Side-chain changes in a nanobody against a DUF551 protein

The site on the DUF551 domain-containing protein of Ligilactobacillus equi posed a mixed chemical problem. Its strands carried acidic side chains beside hydrophobic ones, and its proline-rich tail presented both nonpolar surface and open backbone groups. A binder had to cover the greasy parts without leaving polar groups buried and unpaired.

Target sequence: MQWIKVEAQPKEQVSSHNTVFDYLSEMPEDDQEILMSDGHEIWIECYSFYDDETSFDDYLSEGKKIWWMPLPELPIKWV

Starting nanobody: QVQLVESGGGLVQAGGSLRLSCVVSGSSGLVLAYGWYRQAPGKQRELVAAIRPSGRTEYVDSVKGRFTISKDNAKKTVYLQMNSLKPEDTADYFCNLLFLKGEMEGVWGQGTQVTVSS

Co-folded model of the target and the binder:
Amino acid sequence: MQWIKVEAQPKEQVSSHNTVFDYLSEMPEDDQEILMSDGHEIWIECYSFYDDETSFDDYLSEGKKIWWMPLPELPIKWV
Amino acid sequence: QVQLVESGGGLVQAGGSLRLSCVVSGSSGLVLAYGWYRQAPGKQRELVAAIRPSGRTEYVDSVKGRFTISKDNAKKTVYLQMNSLKPEDTADYFCNLLFLKGEMEGVWGQGTQVTVSS
């Protein structure tokens, strides 16, 4: 399994109530179901991207370090 | 210590319906997927249907429109509704759970036989 560390920086023109980010790392596709981690826990969520906002924005605004990876593909055939 | 128990298999005439159940017991950690697989004599076990924690589903082309996978999180049970059954659906049907508990693991049930007569 290879985790992708989310790398980002705030956009130059951010509102005082909501920070939007420029992401520098590989990112999921909109509506992609992914594994998430903060280094302590692992959970599943669907990634969203709409109108320059992402479902990662809130994590980063709270100062969290996060990683993601795609859900593993299911085998079509076994043994 | 995760266990899967399938039920609901049997003999049915072509065009009939069956509903398979798979009850999950034990502690699985983070569930990544539930799957129904089938294996006919002399063939490899193949995916029939899968459901993700989000409720998203996948089906092999040969069963699309006829089979429906669903889950009941409260009962820790996964279902396969099989309609418009054909003789080529005859197989042993296995439930599979893919989960993360320290590492990624998979577990199988014992299987339930489905026989479709013409």

All structures and outcomes here were computed predictions, not laboratory measurements. Numbering runs sequentially along each chain, and residues belong to the binder unless assigned to the target.

At the start, Leu30 in CDR1 lay against target Ile42, Trp43 and Ile44. CDR2 met the acidic patch at target Asp31 and Glu33, while framework residues Tyr37, Arg45 and Leu47 hydrogen-bonded to the tail. Each round altered the best design so far, called the template.

In round 1, Leu32→Met was a predicted loss for binding. Leu32 had rested on target Pro72, but the methionine variant could not be placed reliably. The branched leucine may have fitted there better than a longer, more flexible chain, and it stayed.

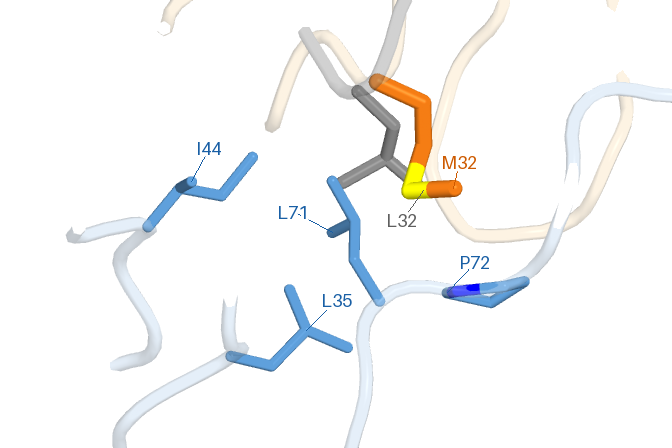
Leu32→Met near target Leu35, Ile44, Leu71 and Pro72, with the old side chain gray, the new one orange and the target's residues blue. Each close-up shows one of several predicted models, with close polar atoms joined by dashes; some don't hold up in repeat predictions, and the text doesn't count them.

In round 2, the Leu30→Met + Arg52→Trp + Ser54→Arg + Arg56→Asp variant was modelled as a weaker binder and dropped. In the template, Arg52 lay on target Leu71 and Leu74 and hydrogen-bonded to the backbone of target Pro72, Ser54 bonded to target Glu33, and Arg56 formed a salt bridge with target Asp31. The variant had no dependable pose. Asp56 might have repelled the acidic patch, but no single change could be blamed.

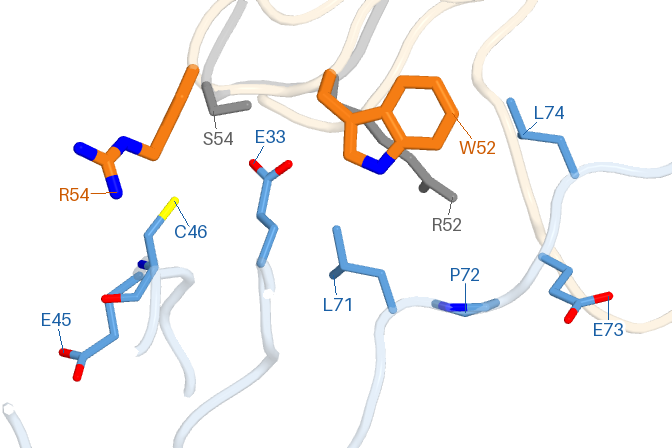
Arg52→Trp + Ser54→Arg, laid onto the earlier design's pose, near target Glu33, Glu45, Leu71 and Pro72.

Round 3 put Arg56→Thr on the binder; predicted affinity matched the template, which was kept. Threonine gave up the salt bridge and backbone hydrogen bond to target Asp31 and only grazed target Glu33. Tyr37 also exchanged its bonds to target Pro75 and Trp78 for contact with target Ile76. The contacts did not explain why these losses cost so little.

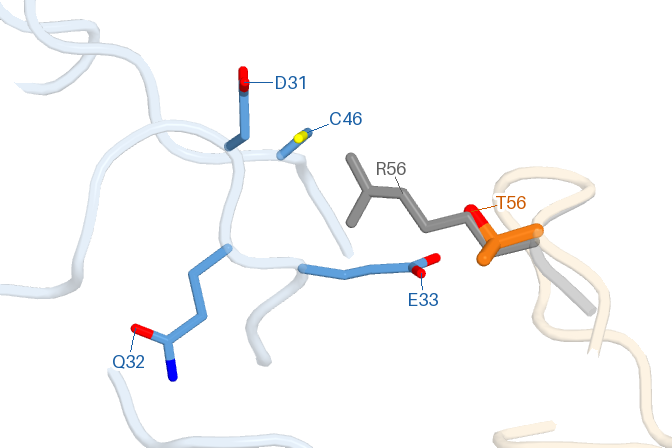
Arg56→Thr beside target Asp31, Gln32 and Glu33.

In round 4, Arg56→Leu was a computed loss for binding and was discarded. The pairing with target Asp31 gave way to an uncertain placement of the nanobody. Since uncharged threonine had been tolerated, the likelier trouble was a wholly nonpolar side chain beside carboxylates.

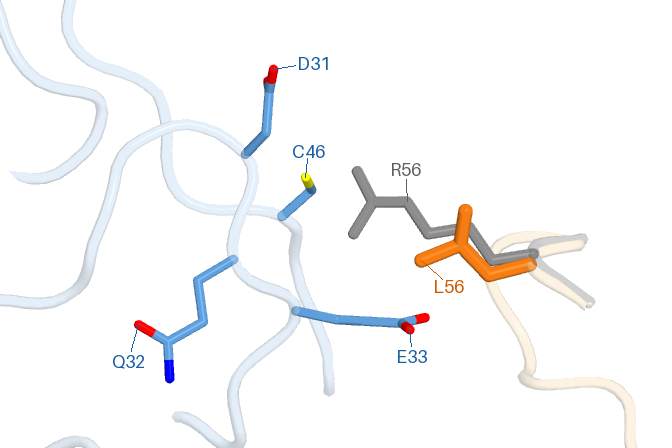
Arg56→Leu beside target Asp31, Gln32 and Glu33.

The Arg52→Gly variant of round 5, modelled with the target, seemed a weaker binder, so arginine stayed. No reliable complex emerged. Glycine had no side chain to cover target Leu71 and Leu74 or reach the backbone of target Pro72, and it may also have loosened CDR2.

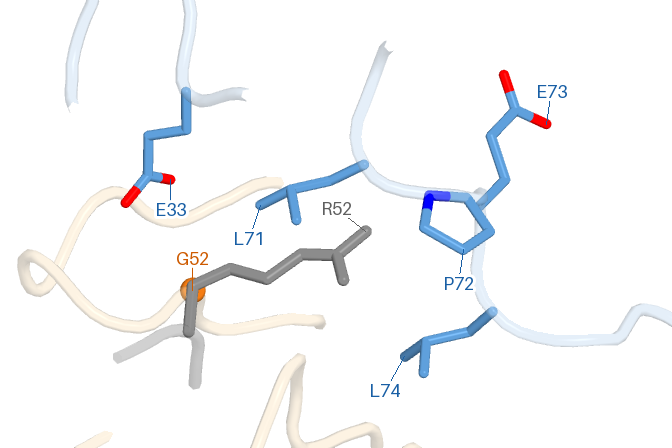
Arg52→Gly near target Leu71, Pro72 and Leu74.

Round 6 introduced Gly106→Asp; predicted affinity increased. Glycine at this CDR3 position had made no steady contact, whereas aspartate leaned on target Pro75. Tyr37 lost its hold on target Trp78, and Leu47 its backbone bond to target Ile76. The added packing, or a stiffer loop, perhaps outweighed those losses. Asp106 entered the template.

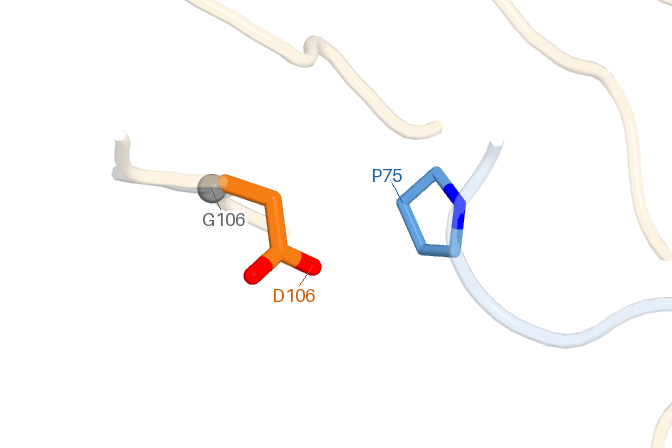
Gly106→Asp beside target Pro75.

In round 7, Ser54→Leu was a predicted gain for binding and was carried forward. Leucine surrendered the side-chain hydrogen bond to target Glu33, kept the one from its own backbone, and settled against target Glu33, Ile44, Glu45 and Cys46. Covering this strand surface was apparently worth more than the hydroxyl. Elsewhere, Met104 reached target Met69 and Leu30 left target Trp43.

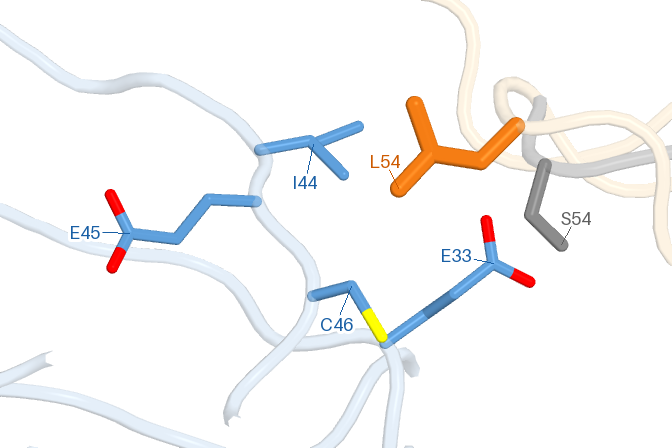
Ser54→Leu among target Glu33, Ile44, Glu45 and Cys46.

In round 8, the Arg56→Thr variant of the updated template was modelled as no different in binding, and was not adopted. Contact with target Asp31 vanished, but threonine now hydrogen-bonded to target Glu33 through both backbone and side chain. One polar attachment seemed to replace another, although Met104 parted from target Met1 and Met69.

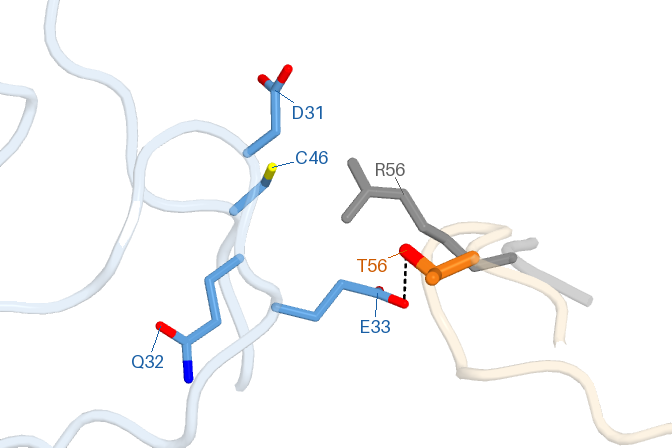
Arg56→Thr near target Asp31, Glu33 and Cys46.

Round 9 combined Leu32→Val + Gly55→Asn + Arg56→Ile + Glu58→Met; computed affinity decreased, and the template stood. Val32 touched target Leu71 instead of target Pro72, Asn55 found no steady partner, and Met58 reached target Trp78. Ile56 lay against target Glu33 without arginine's bonds to target Asp31. That echoed the nonpolar Leu56, though its share of the loss was not isolated.

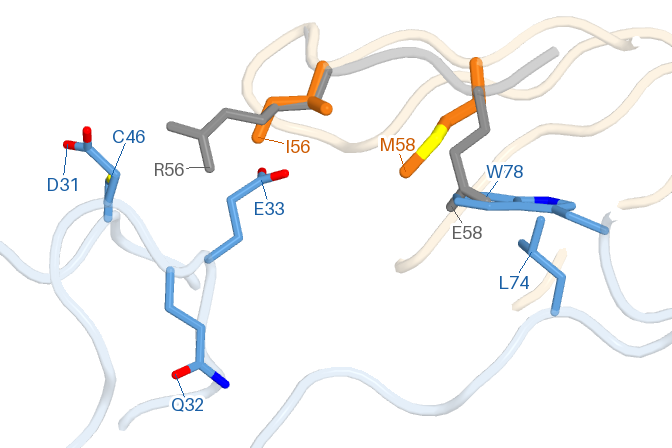
Arg56→Ile + Glu58→Met near target Asp31, Glu33, Leu74 and Trp78.

In round 10, Arg52→His + Leu54→Ile + Arg56→Lys + Asp106→Gln was a large predicted loss for binding and was set aside. The replaced residues had engaged the acidic patch, the strand and the tail, and the variant gave no trustworthy pose. Histidine may have been too short to reach the backbone of target Pro72, but the effects could not be separated.

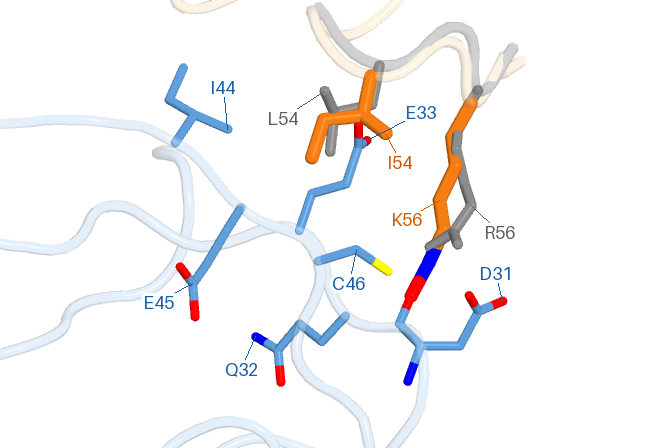
Leu54→Ile + Arg56→Lys near target Asp31, Glu33, Ile44 and Cys46.

Round 11 made Arg56→Lys alone; expected affinity matched the template, which remained. Lysine preserved the salt bridge and backbone contact with target Asp31 and added a bond from its own backbone to target Glu33. Either cation seemed to serve, suggesting that lysine alone had not caused the previous loss.

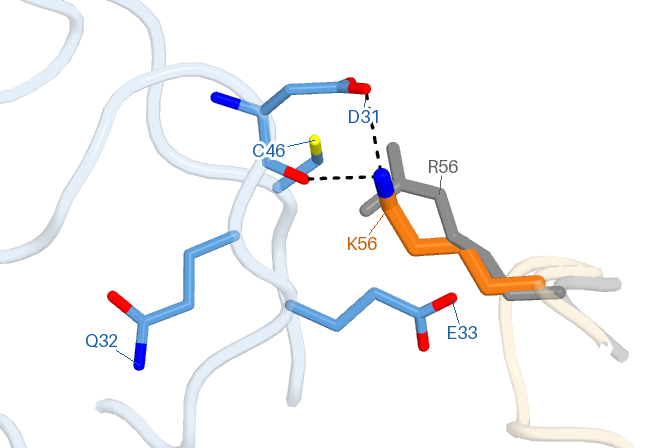
Arg56→Lys beside target Asp31, Gln32 and Glu33.

In round 12, Arg52→Tyr was a large computed loss for binding, and arginine was retained. Tyrosine rested on target Leu74 but lost target Leu71 and the backbone bond to target Pro72. Nearby, Leu54 lost its hydrogen bond to target Glu33, and Arg56 its bond to the backbone of target Asp31. The rigid ring probably displaced CDR2, and new tail contacts from Tyr37 and Leu98 did not compensate.

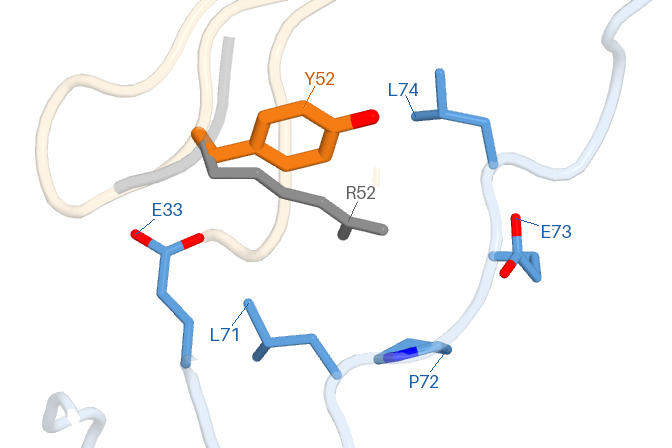
Arg52→Tyr near target Glu33, Leu71, Pro72 and Leu74.

The Ala50→Val variant of round 13 was modelled as a weaker binder and left behind. Valine kept alanine's contact with target Leu74 and added target Trp78. However, Leu47 came away from target Leu74, and the hydrogen bonds from Arg52 to target Pro72 and from Leu54 to target Glu33 disappeared. The extra bulk may have wedged the surfaces apart.

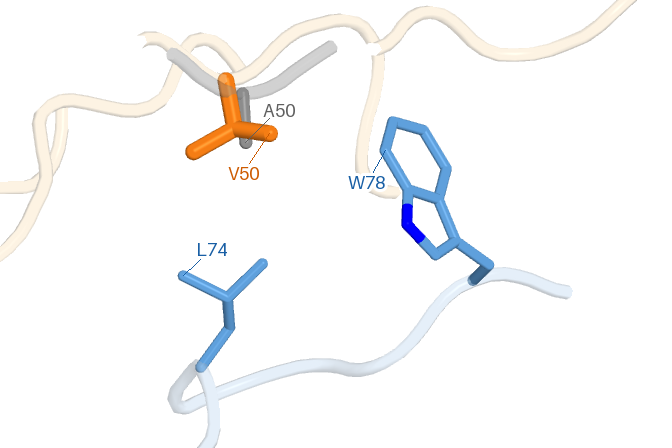
Ala50→Val beside target Leu74 and Trp78.

Round 14 introduced Leu98→Gln; predicted affinity was about level with the template, so leucine stayed. It had only brushed target Pro72 and Glu73, whereas glutamine bonded to the latter's backbone. Met104 lost target Met69. The new bond perhaps only repaid the cost of stripping water from the amide.

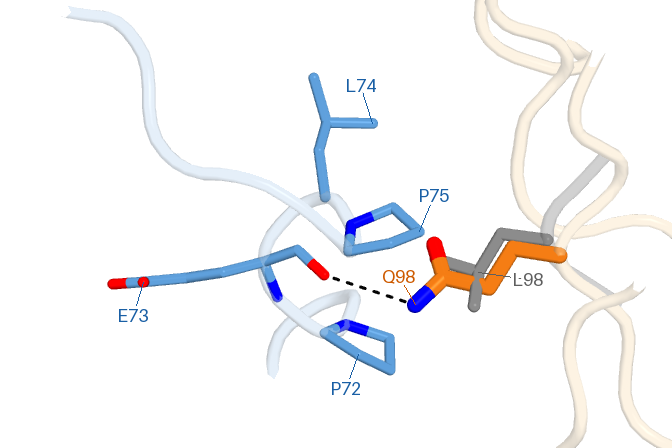
Leu98→Gln near target Pro72, Glu73, Leu74 and Pro75.

In round 15, Val31→Ile + Leu54→Tyr + Arg56→Thr + Asp106→Trp was a predicted gain for binding and became the template. Tyr54 kept leucine's contacts and added a hydrogen bond to the backbone of target Ile44. Trp106 spread beyond target Pro75 onto target Leu74 and Trp78, while Ala33 replaced Leu47 and Ala50 against that leucine. Thr56 traded target Asp31 for bonds to target Glu33, and Ile31, like valine, scarcely met target Ile44. The aromatic rings were plausible contributors, but neither was tested alone.

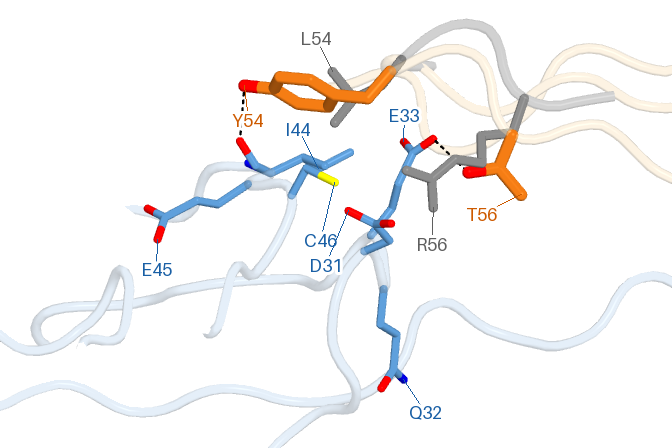
Leu54→Tyr + Arg56→Thr near target Asp31, Glu33, Ile44 and Cys46.

In round 16, the Arg52→Lys variant, modelled in complex, seemed a weaker binder and was not kept. Lysine still lay on target Glu33 and Leu71 but lost target Leu74 and the backbone bond to target Pro72. Positive charge alone apparently could not replace the reach and hydrogen-bonding geometry of arginine.

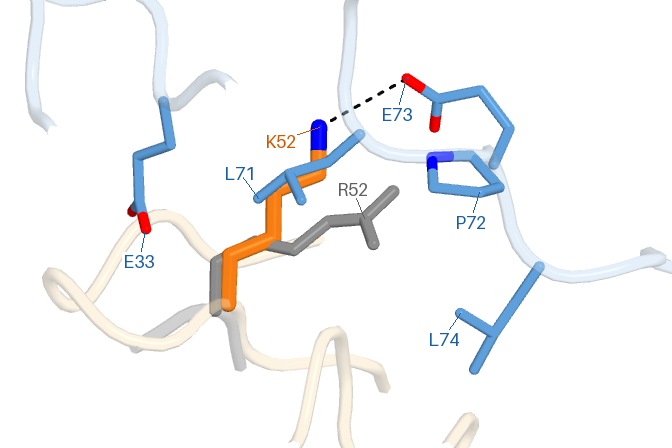
Arg52→Lys near target Glu33, Leu71, Pro72 and Leu74.

The best design came from round 15 and was predicted to bind far better than the start. It carried Val31→Ile + Ser54→Tyr + Arg56→Thr + Gly106→Trp, and its interface was modelled with confidence.

Final nanobody: QVQLVESGGGLVQAGGSLRLSCVVSGSSGLILAYGWYRQAPGKQRELVAAIRPYGTTEYVDSVKGRFTISKDNAKKTVYLQMNSLKPEDTADYFCNLLFLKGEMEWVWGQGTQVTVSS

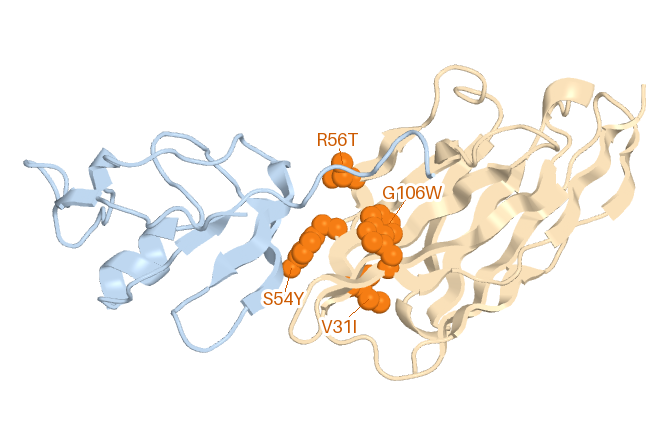
The final complex, with the target pale blue, the binder pale orange and the side chains that differ from the start as orange spheres.

The predictions favored arginine at position 52, lying across target Leu71 and Leu74 and bonding to the backbone of target Pro72. They favored a large side chain at 54, leucine or tyrosine, over the strand around target Ile44, and one at 106 that reached target Pro75, with tryptophan in the best combination. Position 56 accepted arginine, lysine or threonine as a polar partner for the acidic patch. Around these, the best model kept Leu30 and Leu32 on hydrophobic surface and the backbones of Arg45 and Leu47 paired with the tail. The predictions counted against replacing Arg52, a purely nonpolar side chain at 56, methionine at 32, and enlarging Ala50 to valine.